# A nanobody against bacteriophage lambda head decoration protein D

The target was bacteriophage lambda head decoration protein D, from Rhodospirillales.

Target sequence: MSQLPRVFEESFVPDKLIAGNTQIVTSNETLLSGQNLKRGAVVGKITASGKVTLSASAASDGSQTPYGVLLDDYDATAGDLANCGVLVQAEVNERALILGAGHTLASVKAAFRALGIFVKPSNPA

Starting nanobody, numbered sequentially along the chain: QVQLVESGGGLVQPGGSLRLSCAASGFTSDIEGMAWFRQAPGKEREGVSWLNTDDDRTTYVDSVKDRFTISRHNANNTVYLQMNMLKPEDTAIYYCAASRAYYHHTRPELYQYWGQGTQVTVSS

Co-folded model of the target and the binder:
């Protein structure tokens, strides 16, 4: 018996996105319609509307620049989705990130460092 | 690495049908969305139909809704576009595209992987 005698021991599986015990800062964002994104998706912010979308490096609306990381799965296929949780400061596991077209770990890591998001190598939980 | 290869294009009369195929190979487990795009002569490439590979939900632009059906066959890693009631304005090069996240947007820069395209010509 390696755990406390609770039925819910599996609920303490370490979070694969969050890579440490440092302070986490989140922001509520509107996810642009037409997307179904998973936890760990790297989003950028569209300058004109302030909405977030998966960051693609070839975009030209501002969202090409990584802004943060989605905290949960969000389904905006039926329309814009308000109150989506986005990590804007955190230590994150690199293997948990979902990168949009044209981005690499190197490009995202560089952009995130200026924002206070630190991308770390994957470690066993 | 994902490779996409389209087939099934050709010449067809107005009102006719074609079935396009997109064979996917490589590490397809990362793919969350598949789409068909088309590009008519002198026009921008535009999205036509979208498939969410998690739950098989489909989306279509209004101009092809009820005429085109996107579907897939997981055993062959193949996505299809059944095109019925074809019109001259459907004439284009049709491209298969894939992304690591589901989108139903017409912006090509959102998609990581592309096929080389297959020509569809609708004329009498």
């Amino acid at each position: 018996m390696s755990q406390l005698p609770r039925v819910f021991e599996e609920s303490f599986v370490p979070d694969k996105l969050i890579a440490g015990n440092t302070q986490i800062v989140t922001s509520n964002e509107t996810l642009l319609s037409g997307q179904n994104l998973k936890r760990g998706a790297v989003v950028g912010k569209i300058t004109a509307s302030g909405k977030v979308t998966l960051s693609a490096s070839a975009a030209s609306d501002g969202s090409q620049t990584p802004y943060g990381v989605l905290l949960d799965d969000y389904d905006a296929t039926a329309g814009d989705l308000a109150n989506c949780g986005v990590l804007v400061q955190a230590e994150v596991n690199e293997r948990a990130l979902i990168l949009g077209a044209g981005h690499t770990l190197a490009s995202v890591k560089a952009a995130f460092r200026a924002l206070g998001i630190f991308v770390k190598p994957s470690n066993p939980a | 690495q994902v490779q996409l290869v389209e087939s099934g294009g050709g010449l067809v009369q107005p009102g006719g049908s074609l079935r396009l195929s997109c064979a996917a190979s490589g590490f397809t487990s990362d793919i969350e969305g598949m789409a068909w795009f088309r590009q008519a002569p002198g026009k921008e490439r535009e999205g036509v139909s979208w498939l969410n590979t998690d739950d098989d939900r489909t989306t279509y632009v209004d101009s092809v809704k009820d005429r085109f059906t996107i579907s897939r066959h997981n055993a062959n890693n193949t996505v299809y576009l059944q095109m019925n009631m074809l019109k001259p304005e459907d004439t284009a090069i049709y491209y298969c595209a894939a992304s690591r996240a589901y989108y139903h947007h017409t912006r090509p820069e959102l998609y990581q992987y592309w096929g080389q395209g297959t020509q569809v010509t609708v004329s009498s």

All structures and binding changes here came from computation, and none was measured.

## The middle of CDR3

The first round tried Y102A. The nanobody's Tyr102 lay against target Asn36 and Thr77, with a main-chain hydrogen bond to Asn36. The mutation made for a worse predicted binder and was dropped. No reliable pose emerged, but since alanine can make the same backbone bond, the missing ring was the likely cause.

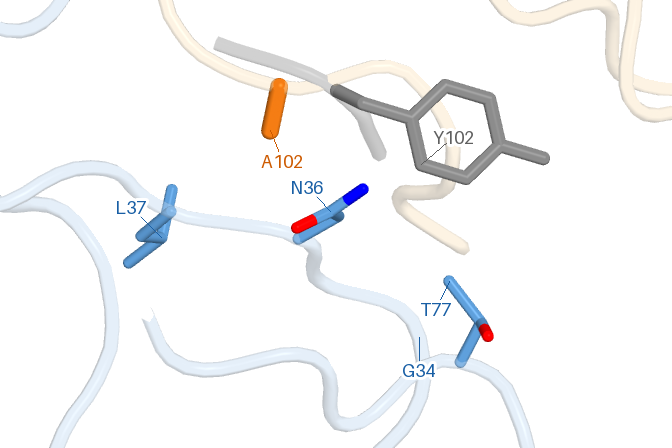
Y102A near target Asn36 and Thr77, with the old side chain gray, the new one orange and target residues blue. Each close-up shows one of several predicted models, with close polar atoms joined by dashes; the description keeps to bonds found in a majority of the models.

Round two combined Y103F/R107Y. Tyr103 rested on target Gln35 and Leu54, while Arg107 formed a salt bridge with target Asp61. Predicted engagement faded, so the starting design remained the baseline. The variant could not be placed with confidence, and the effects of losing the hydroxyl and the charge could not be separated.

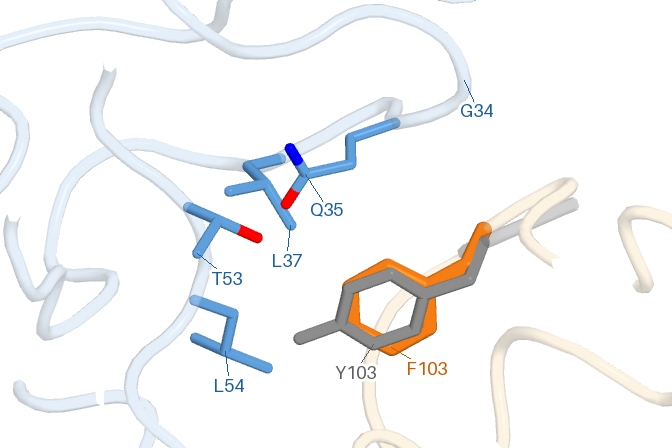
Y103F beside target Gln35, Leu37 and Leu54.

Next, Y102M replaced the ring lying on target Asn36 and Thr77 with a flexible hydrophobic chain. The computed consequence was a loss in complex formation, and tyrosine stayed. The pose was again uncertain, but the result suggested that hydrophobicity alone could not substitute for tyrosine.

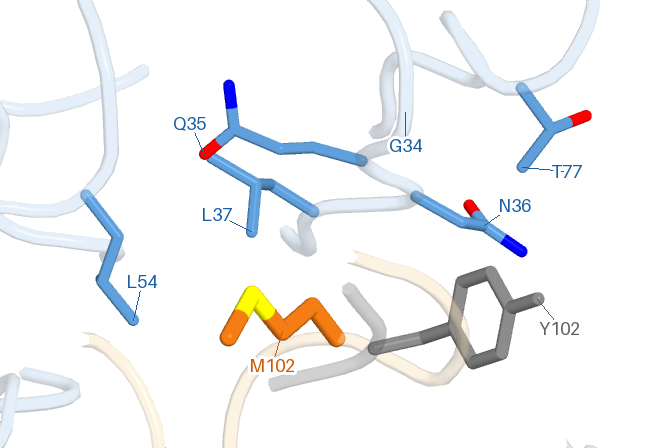
Y102M near target Asn36, Leu37 and Thr77.

## CDR1 and target Lys38

In round four, E32Q neutralized a glutamate that leaned on target Lys38. The variant was predicted to bind better and became the baseline. Gln32 leaned on the same lysine, so the contacts did not explain the gain. The glutamate had formed no salt bridge there, and an amide may simply have been cheaper to shield from water.

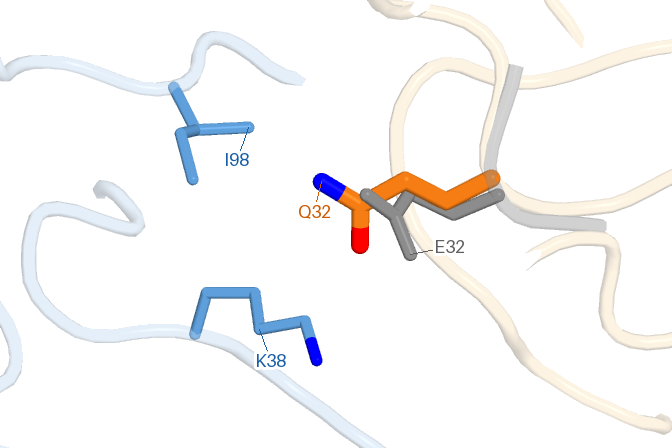
E32Q with target Lys38 and Ile98.

## CDR3 along the target's loops

R100Y replaced an arginine that hydrogen-bonded to the backbone of target Leu99. Under this mutation, modelled binding was worse, and it was set aside. Tyr100 only grazed target Ile98 and Leu99, although nanobody Arg57 picked up a hydrogen bond to target Thr77. The rigid ring apparently gave up the backbone bond without gaining useful packing.

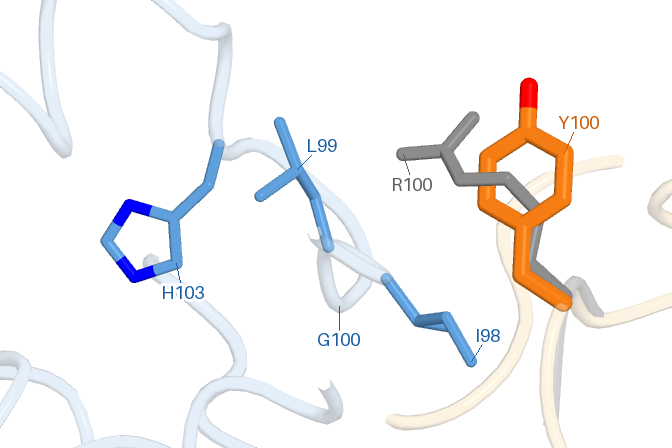
R100Y beside target Ile98, Leu99 and Gly100.

Round six tried R100K/H104N, changing the same arginine and a histidine that packed against target Gly34 and Thr77 and bonded to both their backbones. The calculations indicated that the pair favored complex formation, and both mutations joined the baseline.

Lys100 settled against target Ile98, so the arginine's bond to Leu99 seemed dispensable. Asn104 kept the backbone bonds and the packing on Gly34. Elsewhere in the nanobody, Arg107 gained a hydrogen bond to target Thr53, and His105 lost its bond to the backbone of target Ser33. Neither mutation could be credited alone.

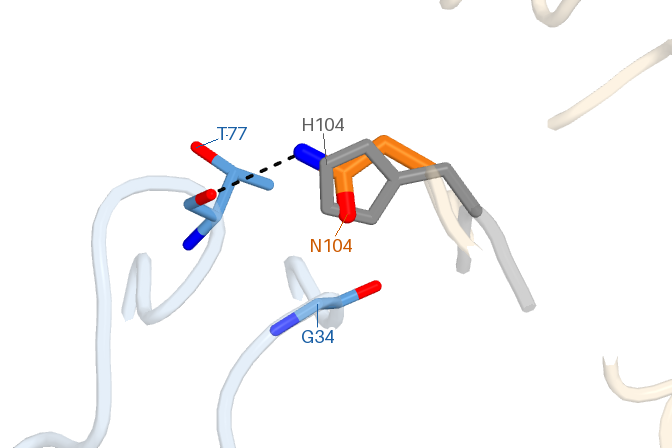
H104N with target Gly34 and Thr77.

Round seven applied Y102A to this new baseline, where Tyr102 still met target Asn36 and Thr77. It made for a far worse predicted binder and was discarded. With no dependable pose, I could only infer that the accumulated changes had not relieved the need for the tyrosine.

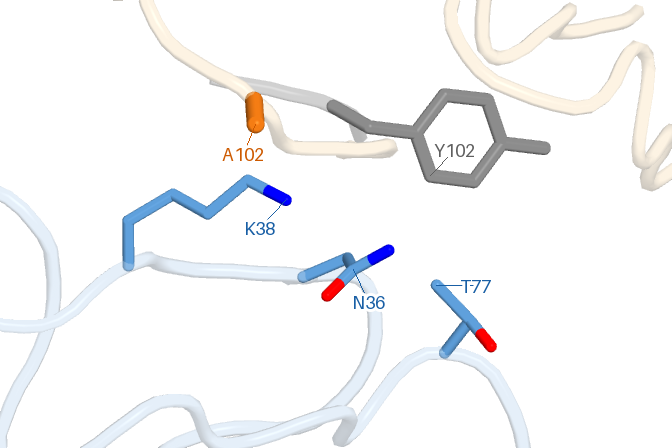
Y102A with target Asn36, Lys38 and Thr77.

L110D/Y111A altered two peripheral residues: Leu110 brushed target Leu54, Ala56 and Ala101, and Tyr111 just reached that same Ala101. Engagement was expected to weaken, and the baseline stood. Both replacements remained marginal contacts, while nanobody Arg107 traded target Thr53 for a salt bridge to Asp61. The larger residues may have helped support the shape of CDR3.

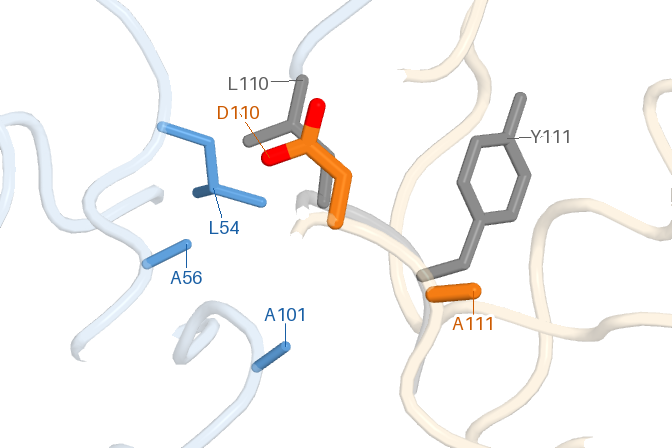
L110D/Y111A near target Leu54, Ala56 and Ala101.

## CDR2 and target Asp75

In round nine, R57Q replaced an arginine salt-bridged to target Asp75. This made little difference to computed complex formation, and the baseline kept arginine. Gln57 merely skimmed target Asn36, Asp75 and Thr77. The bridge probably contributed little net stability, as is common where water competes for both charges.

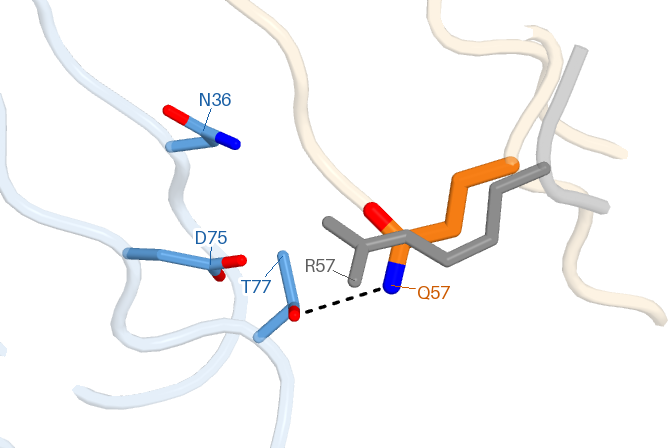
R57Q beside target Asn36, Asp75 and Thr77.

## The center and flanks of CDR3

Round ten tried Y103F alone, removing the hydroxyl from a ring seated on target Gln35, Leu37 and Leu54. Versus the baseline, it was predicted to bind far better, and it was carried forward. Phe103 touched the same residues. A plain aromatic ring probably suited this leucine-lined patch because it brought no polar group that had to shed water.

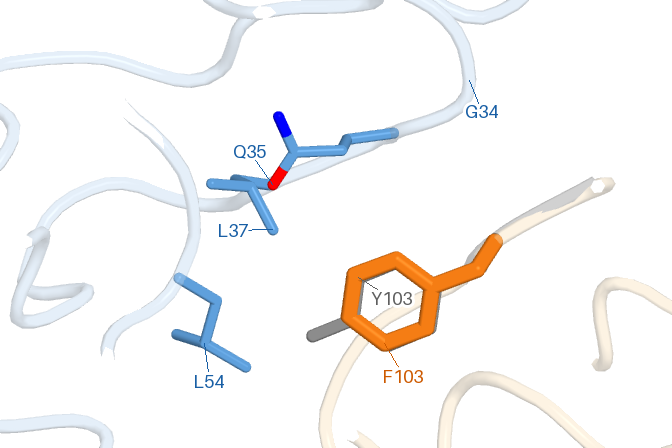
Y103F with target Gly34, Gln35, Leu37 and Leu54.

R107Y then replaced the arginine hydrogen-bonded to target Thr53. Modelled binding was far worse, and arginine was retained. The nanobody adopted a different pose, with Tyr107 against target Arg39 and Asp72. A long, positively charged side chain may have helped hold the earlier orientation. Together with round ten, this pointed to R107Y as the liability in round two.

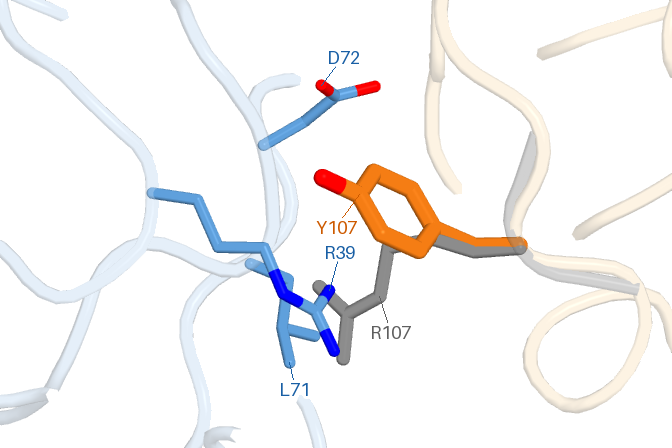
R107Y near target Arg39, Leu71 and Asp72, with the previous nanobody superimposed on the variant's pose.

E109R reversed the charge of a glutamate in glancing contact with target Ala56, Ala58 and Ala101. The calculations indicated that this strongly disfavored complex formation, and it was not kept. No convincing pose emerged, and such slight contacts did not explain so large a loss. Repulsion from the nanobody's own Arg107 was one possibility.

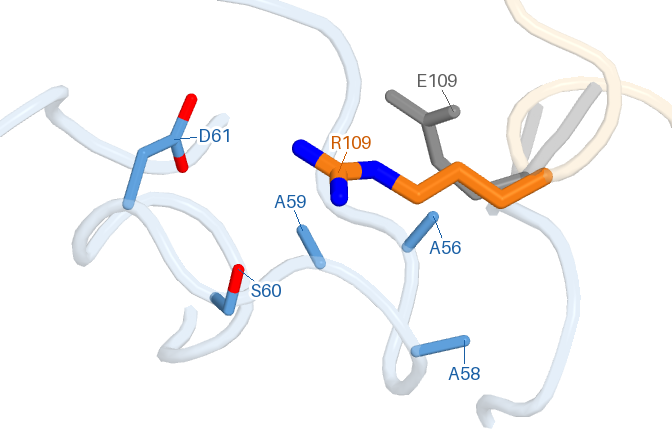
E109R near target Ala56, Ala58 and Asp61, with the variant superimposed on the baseline pose.

Round thirteen combined A101S/Y111I. The nanobody's Ala101 lightly touched target Asn36, Leu37 and Leu54, while Tyr111 grazed the target's Ala101. The pair made for a far worse predicted binder and was dropped. In an altered pose, Ser101 hydrogen-bonded to target Asn28 and Ile111 found no lasting partner. Either mutation could have disturbed CDR3, though this and round eight both involved losing Tyr111.

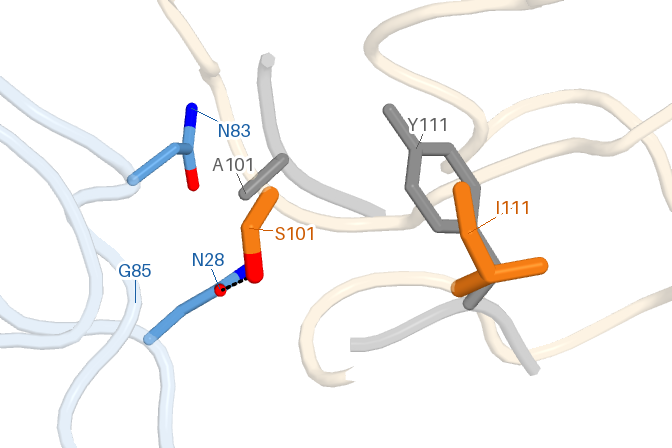
A101S/Y111I with target Asn28, Asn83 and Gly85, the previous nanobody overlaid on the variant's pose.

E109I put a branched hydrophobe in place of the glutamate skirting target Ala56, Ala58 and Ala101. Predicted engagement declined, and glutamate stayed. Ile109 packed against target Ala58 and Ala59, but nanobody Arg107 lost its bond to target Thr53. Both substitutions at 109 were consistent with the acid helping to organize its own loop.

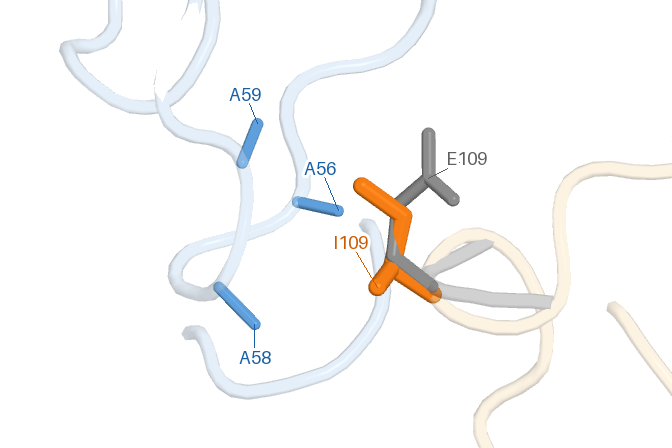
E109I beside target Ala56, Ala58 and Ala59.

F103D exchanged the ring on target Gln35, Leu37 and Leu54 for a short carboxylate. The computed result was a large loss in complex formation, leaving the baseline unchanged. Asp103 hydrogen-bonded to Gln35 but gave up the leucine packing. The order at this position, phenylalanine above both tyrosine and aspartate, suggested a preference for nonpolar bulk.

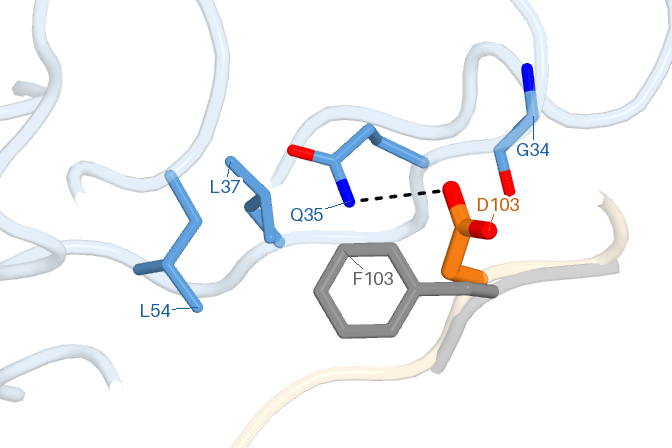
F103D with target Gln35, Leu37 and Leu54.

## The whole interface

The best design carried E32Q/R100K/Y103F/H104N. It had a confidently modelled interface and was predicted to bind far better than the starting nanobody.

Final sequence: QVQLVESGGGLVQPGGSLRLSCAASGFTSDIQGMAWFRQAPGKEREGVSWLNTDDDRTTYVDSVKDRFTISRHNANNTVYLQMNMLKPEDTAIYYCAASKAYFNHTRPELYQYWGQGTQVTVSS

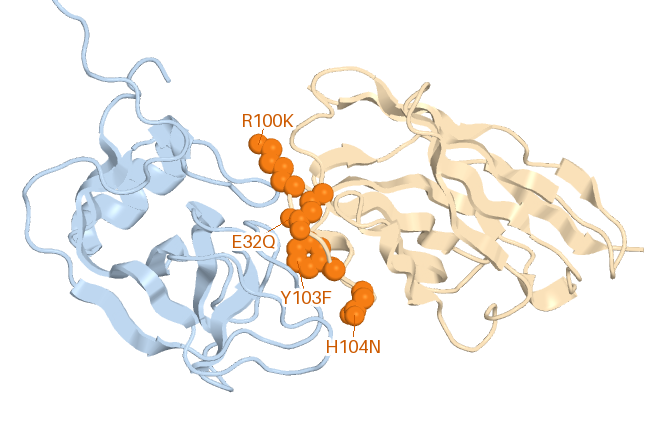
The final complex, with the target pale blue, the nanobody pale orange and the side chains of E32Q/R100K/Y103F/H104N as orange spheres.

The predictions favored a CDR3 whose backbone paired with target Gly34 and Asn36, anchored by Tyr102 against target Asn36 and Thr77 and by a nonpolar ring at 103 against target Leu37 and Leu54. They also favored Arg107 reaching target Thr53, a neutral amide at 32 beside target Lys38, and Lys100 and Asn104 as a pair. Arg57's salt bridge appeared optional. The nanobody's Asp54 salt bridge to target Lys38 and its Gln112 bond to the backbone of target Leu99 persisted but were never tested.

The calculations argued against a small or flexible residue at 102, polar groups at 103, tyrosine at 107, and arginine or isoleucine in place of Glu109. Both paired changes involving Tyr111 also lowered predicted binding, so light contact with the target was no sign that a CDR3 residue was free to change.